Mutating a minibinder against a decarboxylase

A methionine, set among nonpolar side chains with charged residues farther out, marked the binding site on the target, 2-oxo-4-hydroxy-4-carboxy-5-ureidoimidazoline decarboxylase from an Acidobacteriota bacterium. The binder was a three-helix protein of 77 residues.

Target sequence: MERVRADAVSADEARALLRSCCGSSRWVDGMMAARPFVTHQGLLEAAQAAFQDFEPADWLEAFRHHPKIGDRDALRAKFADTRHLAAQEQAGVGDASNEMLAALAVENERYHQKFGYIFIVCATGLTAGQMLGMIRARQPNDPATELRTAASEQVKITALRLRGLGE

Starting binder sequence: MSDDFLSEEEKEELVDELVSEFNENEGEEPLELDEEERKEMKQLILFLYFNMEGDEEAFFGYMFEFLRSIRRRRRRR

This is the structural model for those sequences.
């Protein structure tokens, strides 16, 4: 028998868990109205349905909310865990990565200035170069096209976050 | 008046924390960022933090590499 954590906790706790997946109040309200989800597939279907009537303001609200990287102690622990890998990876690729990172910073600022929200991409499995190519390809989009594209990426991000909670 | 998911204060705090961790772990002369370098780093945090959730090793790896690149630039006088 499949169990969904958002079904098993208080309404207040369920709302907090769902908001960590998407920061739109409309989305969270829609999800709360669909509880109980019963199965993981039911949860994901409800998530898709909760986006269906979104207006632009709902997407912008979602883009402005992100679960923060944990407290500072959690950040320090994660950084300590990765320092060994970073030291071993400095050879060969570092200069290309440096140029790509500087370009990402510039393109992100330009994107934000043009569209009024941060660049949204479901980045799991992407390299820095792939992300740079994507932001450059999307910079010329008109605002309506770009909002639809960013919204599509937010849907992917939300699904990924929901899978992270399923355990 | 930013509408970003991180306030300017939160971005400044993340920069300070990452620079502090970098300086403690690298064992070289402490790196201090100028205004433009801090601005670039805030943009990278804003981009990578939101978009790389769940891949924290990659996020920290990119941040660490950015700081190393600044140090390398300064040595190339």
């Amino acid at each position: 028998m499949e169990r969904v954590r958002a079904d098993a906790v208080s309404a207040d706790e369920a709302r907090a868990l769902l908001r960590s997946c998407c920061g739109s109040s409309r989305w969270v309200d829609g999800m709360m109205a669909a509880r109980p989800f019963v199965t993981h597939q039911g949860l994901l279907e409800a998530a898709q349905a909760a986006f269906q009537d979104f207006e632009p303001a709902d997407w912008l609200e979602a883009f402005r909310h992100h679960p923060k990287i944990g407290d500072r102690d959690a950040l320090r622990a994660k950084f300590a865990d990765t320092r060994h890998l970073a030291a071993q990876e400095q050879a060969g690729v570092g200069d290309a990565s440096n140029e790509m990172l500087a370009a990402l910073a510039v393109e992100n600022e330009r994107y934000h200035q043009k569209f009024g929200y941060i660049f949204i991409v479901c980045a799991t499995g992407l390299t820095a170069g792939q992300m740079l190519g994507m932001i450059r390809a999307r910079q010329p989009n008109d605002p309506a096209t770009e909002l639809r594209t960013a919204a599509s990426e937010q849907v992917k991000i939300t699904a990924l976050r929901l899978r992270g909670l399923g355990e | 008046m930013s509408d970003d998911f991180l306030s300017e204060e939160e971005k400044e705090e993340l920069v300070d924390e990452l620079v502090s961790e970098f300086n403690e772990n690298e064992g070289e002369e402490p790196l201090e960022l100028d205004e433009e370098e801090r601005k670039e780093m805030k943009q990278l945090i804003l981009f990578l933090y939101f978009n790389m959730e769940g891949d924290e090793e990659a996020f920290f790896g990119y941040m660490f590499e950015f700081l190393r690149s600044i140090r390398r630039r300064r040595r190339r006088r």

All structures and binding effects described here were computed, and none was tested by experiment. Each trial mutated the best design so far, called the incumbent, and was judged against it.

Trial 1 made Glu53Pro, in the loop between the binder's second and third helices, and predicted affinity increased. The glutamate had formed a salt bridge with target Arg161. Proline still lay against that arginine, but also reached target Ile157 and Leu160 and made a backbone hydrogen bond to Thr124. A compact, rigid ring probably suited this nonpolar patch, and the mutation was kept.

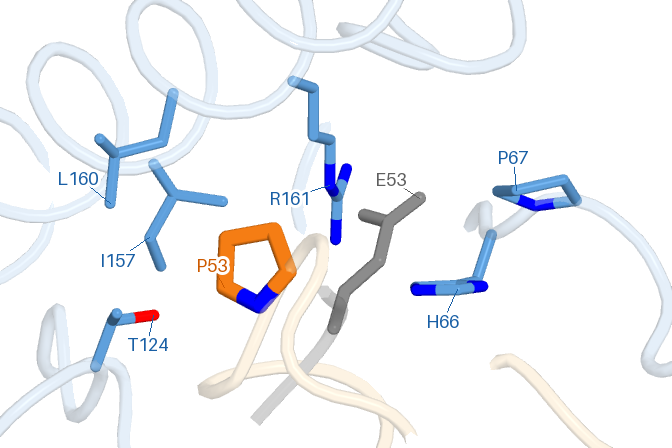
Glu53Pro, with the old side chain gray, the new one orange, and target residues including Thr124, Ile157, Leu160 and Arg161 blue. In every panel, a dashed line is a polar contact in that particular model; the discussion ignores those that don't recur across predictions.

Trial 2 placed Asp3Tyr in the binder's N-terminal loop, leaving computed binding about the same. A salt bridge to target Arg64 gave way to a glancing contact with His112, suggesting that the bridge contributed little. The incumbent stayed.

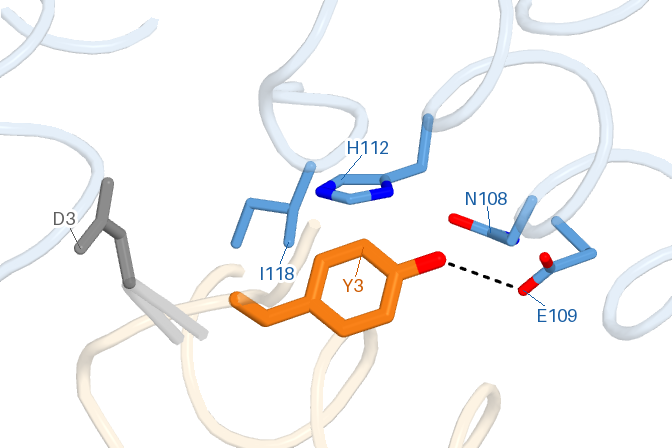
Asp3Tyr near target Glu109 and His112, with the old binder laid onto the new pose.

Trial 3 combined Tyr49Leu and Asn51Phe in the second helix, and the modelled interaction became far weaker. The tyrosine had rested on target His66 and Ile69, while the asparagine had hydrogen-bonded to the backbone of target Phe119 and Val121. Phenylalanine cannot make those side-chain bonds, but the rejected variant could not be placed reliably on the target, and either mutation might have been responsible.

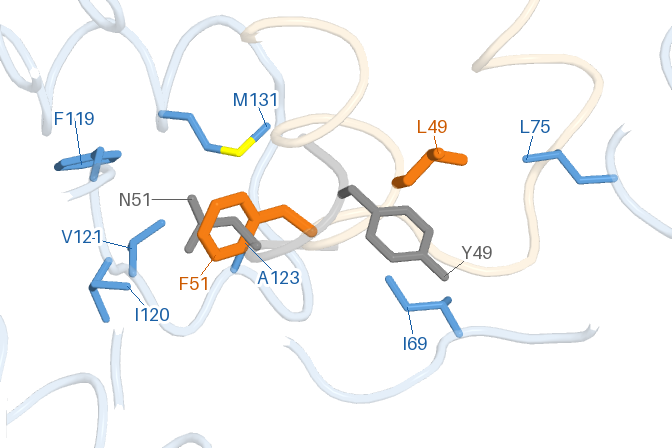
Tyr49Leu and Asn51Phe with target Ile69, Phe119 and Val121.

In trial 4, Leu44Val in the second helix lowered predicted affinity. Leucine had touched target Leu101, Leu104 and Ala105, whereas valine reached only Leu101. The shorter side chain, also less favorable in helices, probably filled this hydrophobic surface less well. Leucine was retained.

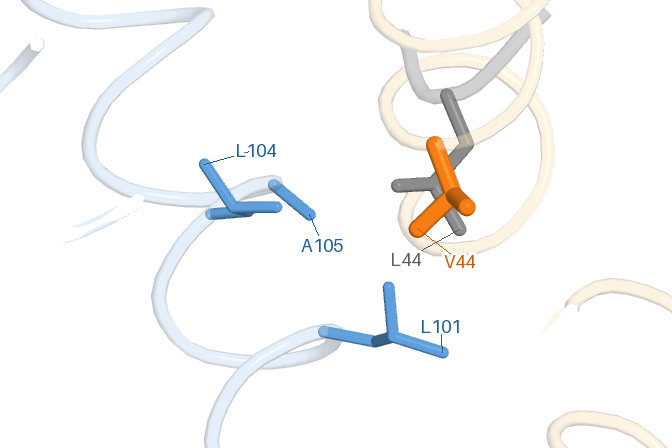
Leu44Val beside target Leu101, Leu104 and Ala105.

Trial 5, Glu24Arg in the first helix, was predicted to be harmless but no improvement. The glutamate's salt bridge to target Arg76 disappeared, and arginine found no lasting partner. That charge pair seemed dispensable, and the incumbent stood.

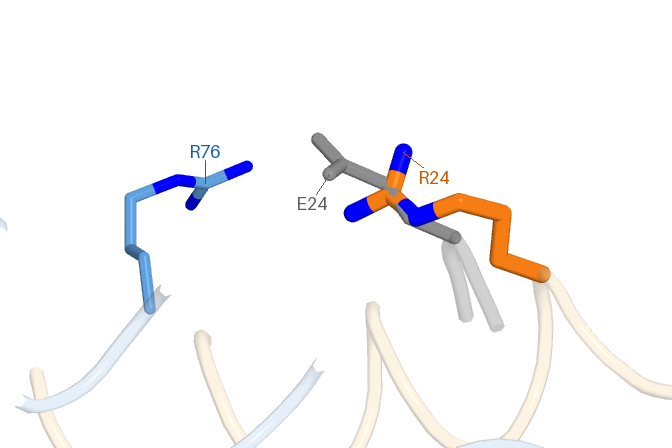
Glu24Arg near target Arg76.

Trial 6 paired Leu48Ile in the second helix with Tyr62Glu in the third, and computed binding went down sharply. Both original residues had contacted the site's methionine, target Met131, and the tyrosine had also covered Val93, Ala96, Leu101 and Ala128. A charge would plausibly be costly in such nonpolar surroundings, although no dependable pose emerged and the two effects could not be separated. Both mutations were dropped.

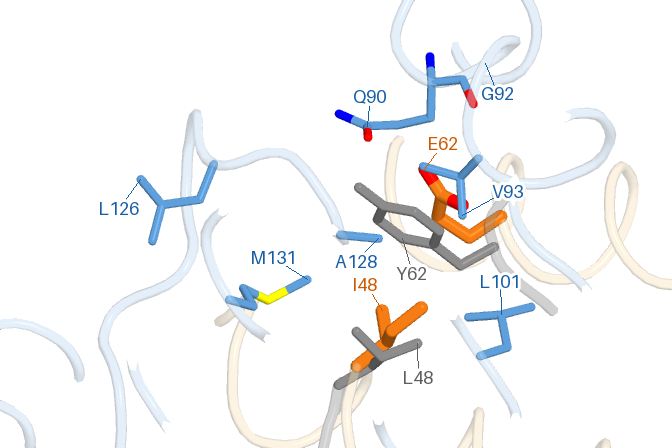
Leu48Ile and Tyr62Glu with target Val93, Leu101, Ala128 and Met131.

With Phe64Leu in the third helix, trial 7 strengthened the modelled interaction. Leucine preserved the contact with target Phe79 and added one with Arg83. The binder's N-terminal loop also gained backbone hydrogen bonds to target His66 and Lys68, so the benefit may not have been wholly local. This variant became the incumbent.

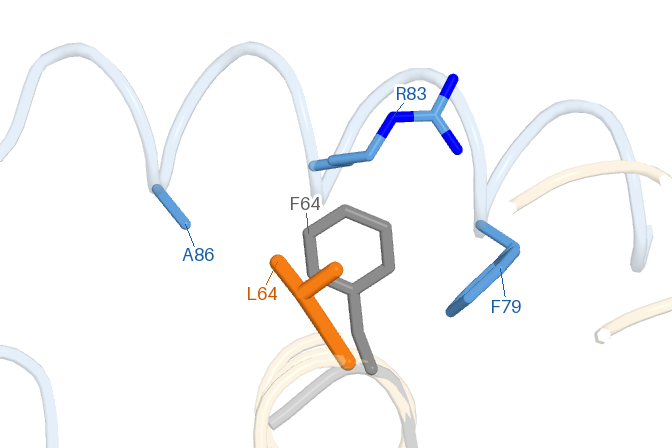
Phe64Leu beside target Phe79, Arg83 and Ala86.

Trial 8 introduced Phe5Val and Phe66Tyr, and predicted affinity rose. In the N-terminal loop, position 5 exchanged contacts with target Arg19, His65, His66 and Lys68 for one with Arg64. In the third helix, the new tyrosine settled against target Leu101, which phenylalanine had only grazed. Binder Gln43 also regained hydrogen bonds to target Asn108. Neither mutation could be credited alone, and both were carried forward.

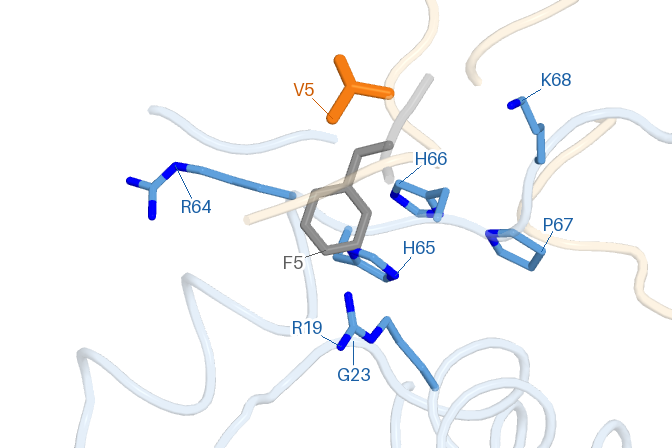
Phe5Val with target Arg19, Arg64, His66 and Lys68.

Trial 9 made Asn25Gln in the first helix, and computed binding hardly moved. Asparagine had brushed target Ala80; the longer glutamine lay against Ala80 and Arg83 and hydrogen-bonded to the latter. The added contacts brought no evident gain, so the mutation was not adopted.

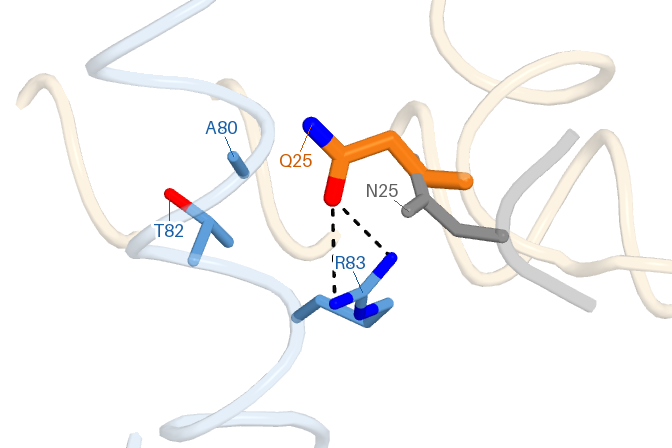
Asn25Gln near target Ala80, Thr82 and Arg83.

In trial 10, Gln43Asp and Leu48Ser, both in the second helix, were together predicted to be very harmful. Glutamine had hydrogen-bonded to target Asn108 and touched Ala105 and Glu109, while leucine had met Met131. Aspartate might have repelled target Glu109, and serine would offer the methionine little nonpolar surface. Without a trustworthy pose these remained conjectures, and the pair was discarded.

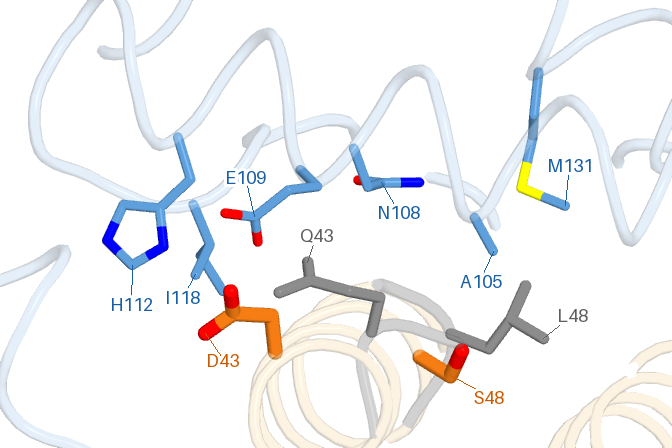
Gln43Asp and Leu48Ser with target Asn108, Glu109 and Met131.

Trial 11 combined Gln43Phe with Ser69Gly, and computed binding went up. Phenylalanine gave up the hydrogen bonds to target Asn108 but spread across Ala105, Asn108, Glu109, His112 and Ile118. In the third helix, glycine kept only a trace of serine's contact with target Asn98. Broader packing by the ring was a plausible explanation, though neither mutation was tested alone. Both entered the incumbent.

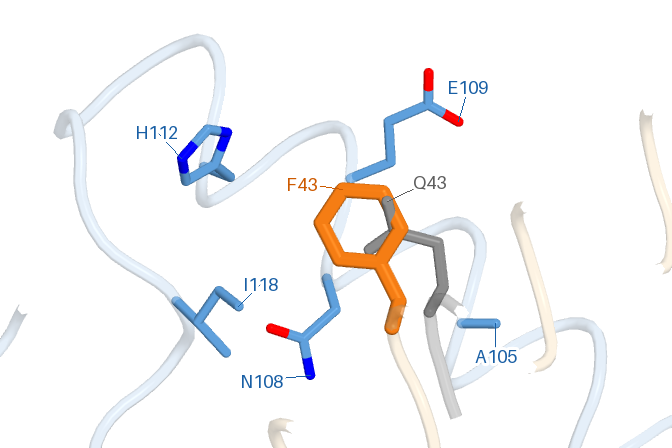
Gln43Phe against target Ala105, Asn108, Glu109, His112 and Ile118.

Trial 12 repeated Asp3Tyr on this newer incumbent, and predicted affinity decreased. Aspartate had scarcely reached target Lys68, whereas tyrosine leaned on Arg19 and made a backbone hydrogen bond to His65. However, binder Asp4 and Leu6 lost their backbone pairing with target Lys68 and His66. A once neutral mutation had apparently become disruptive as the loop's contacts changed, and it was rejected.

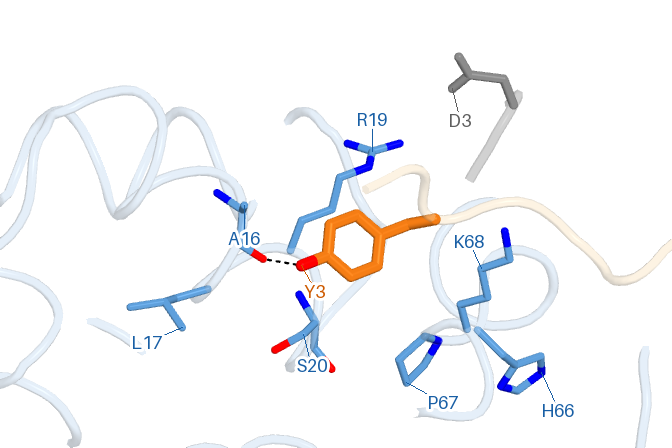
Asp3Tyr near target Arg19, His66 and Lys68, with the old binder superimposed on the new pose.

Trial 13 joined Glu10Gln in the first helix to Glu56Tyr in the third, greatly weakening the modelled interaction. The glutamates had formed salt bridges with target Lys68 and Lys78, respectively. Glutamine made no persistent contact, and tyrosine merely rested against Lys78. Lost charge pairing probably mattered, although each mutation's share was unknown. Both glutamates stayed.

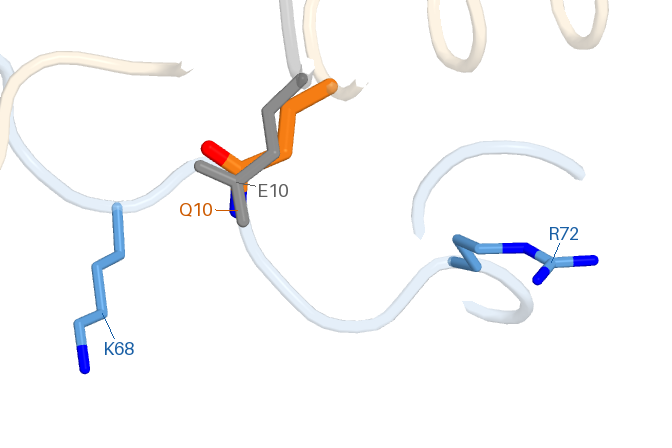
Glu10Gln near target Lys68 and Arg72.

In trial 14, Asp3Tyr with Met52Asn sent computed binding steeply down. Tyrosine lay along target Arg19, His66, Pro67 and Lys68, and the neighboring backbone pairing was again lost. In the loop after the second helix, asparagine kept methionine's contact with target Ala123 but not with Met131. The decline exceeded that from Asp3Tyr alone, suggesting an added cost from Met52Asn. Neither was kept.

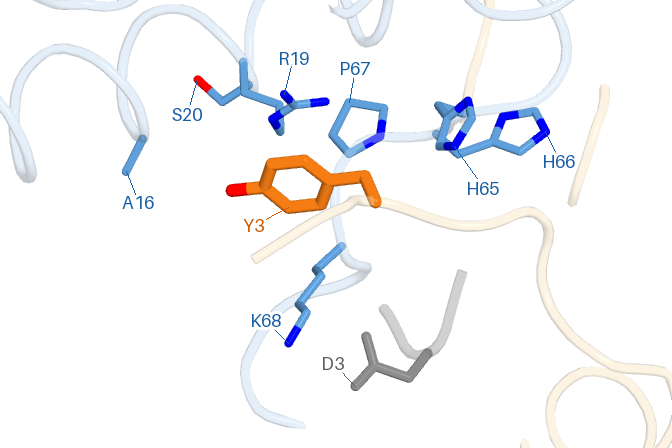
Asp3Tyr with target Arg19, His66, Pro67 and Lys68, the old binder overlaid on the new pose.

Trial 15 made Tyr62Glu and Leu67Phe in the third helix, and predicted affinity fell substantially. Glutamate hydrogen-bonded to target Ser97 but lost tyrosine's nonpolar contacts and its bonds to the backbone of Leu126 and Ala128. Phenylalanine engaged target Phe79 more fully than leucine had. Both variants containing Tyr62Glu had thus fared badly, implicating that mutation without isolating it. The incumbent was unchanged.

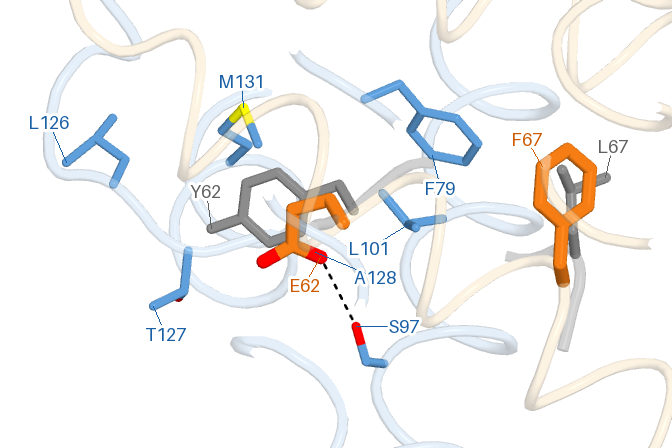
Tyr62Glu and Leu67Phe with target Phe79, Ser97, Leu101 and Ala128.

Trial 16, Phe50Tyr in the second helix, was predicted to be harmful. The ring left target His66 and Pro67 for Phe63, Ile118, Ile120, Gln154 and Ile157, with new hydrogen bonds to Gln154 and the backbone of Ala62. These richer contacts did not explain the decline, though binder Asp4 did lose its backbone bond to target Lys68. Phenylalanine remained.

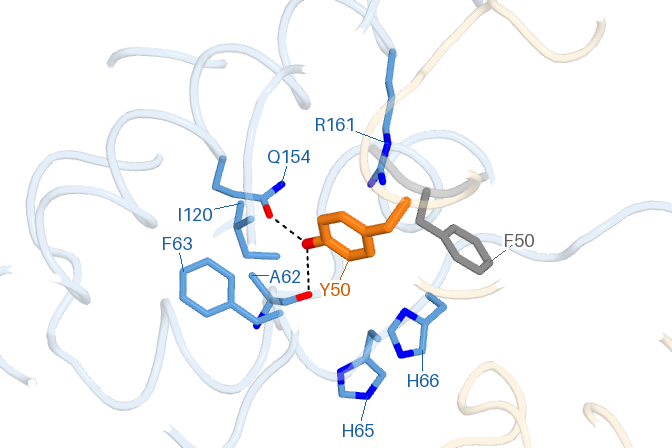
Phe50Tyr among target Ala62, Phe63, His66, Ile120 and Gln154.

After Pro53Ser in trial 17, the modelled interaction was much weaker. Serine preserved the loop's backbone bond to target Thr124 and hydrogen-bonded to Arg161, but lost proline's packing against Ile157, Leu160 and Arg161. Proline was retained, having outperformed both glutamate and serine, probably through nonpolar contact, loop rigidity or both.

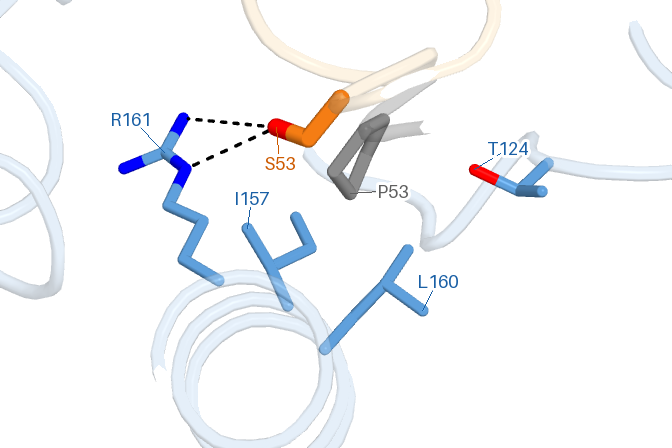
Pro53Ser beside target Thr124, Ile157, Leu160 and Arg161.

Trial 18 combined Phe50Tyr and Met52Asn, and computed binding dropped heavily. Tyrosine again hydrogen-bonded to target Ala62 and Gln154, and asparagine again failed to reach Met131. The pair fared worse than Phe50Tyr alone and was rejected, reinforcing the inference that the binder's Met52 supplied useful hydrophobic contact.

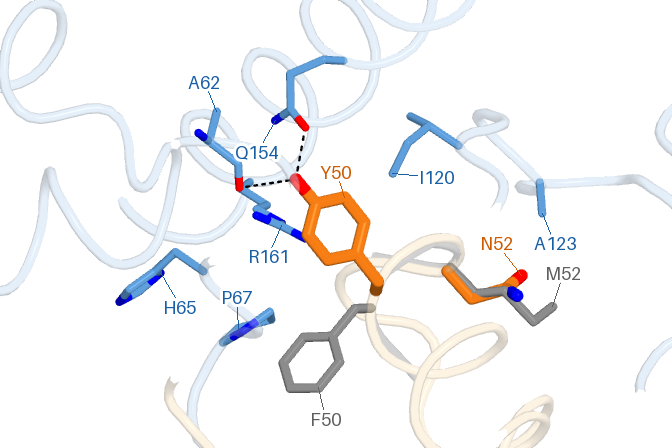
Phe50Tyr and Met52Asn with target Ala62, Ala123 and Gln154.

The best design overall came from trial 11, with predicted binding far better than that of the start. It carried Phe5Val, Gln43Phe, Glu53Pro, Phe64Leu, Phe66Tyr and Ser69Gly.

Final binder sequence: MSDDVLSEEEKEELVDELVSEFNENEGEEPLELDEEERKEMKFLILFLYFNMPGDEEAFFGYMLEYLRGIRRRRRRR

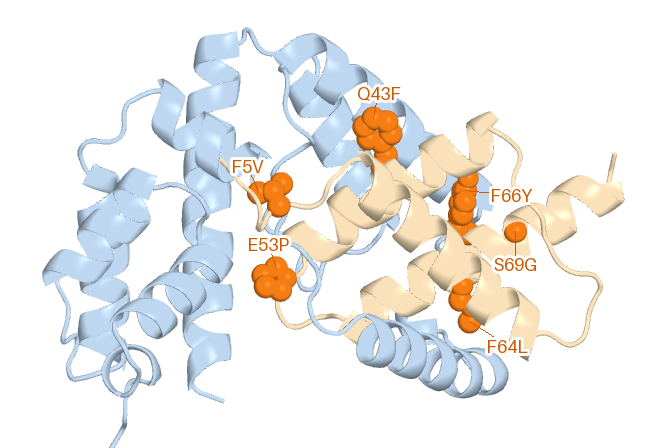
The final complex, with the target pale blue, the binder pale orange and side chains differing from the start as orange spheres.

For this target, the predictions favored a hydrophobic center bordered by acidic binder residues. Single mutations supported binder Leu44 against target Leu101, Leu104 and Ala105, binder Pro53 against target Ile157, Leu160 and Arg161, phenylalanine over tyrosine at position 50, and leucine over phenylalanine at 64. Comparisons between variants supported binder Met52 beside target Met131. Less certainly, paired mutations pointed to aromatic rings at binder positions 43, 49 and 62, leucine at 48, an asparagine at 51 bonding to the target backbone, and glutamates at 10 and 56 facing target lysines.

The predictions argued against shortening the central nonpolar side chains or making them polar, and against disturbing the N-terminal loop's backbone pairing with target His66 and Lys68. Extra hydrogen bonds were no guarantee of improvement, and the favored designs kept the target's nonpolar patches covered with side chains of suitable size and shape.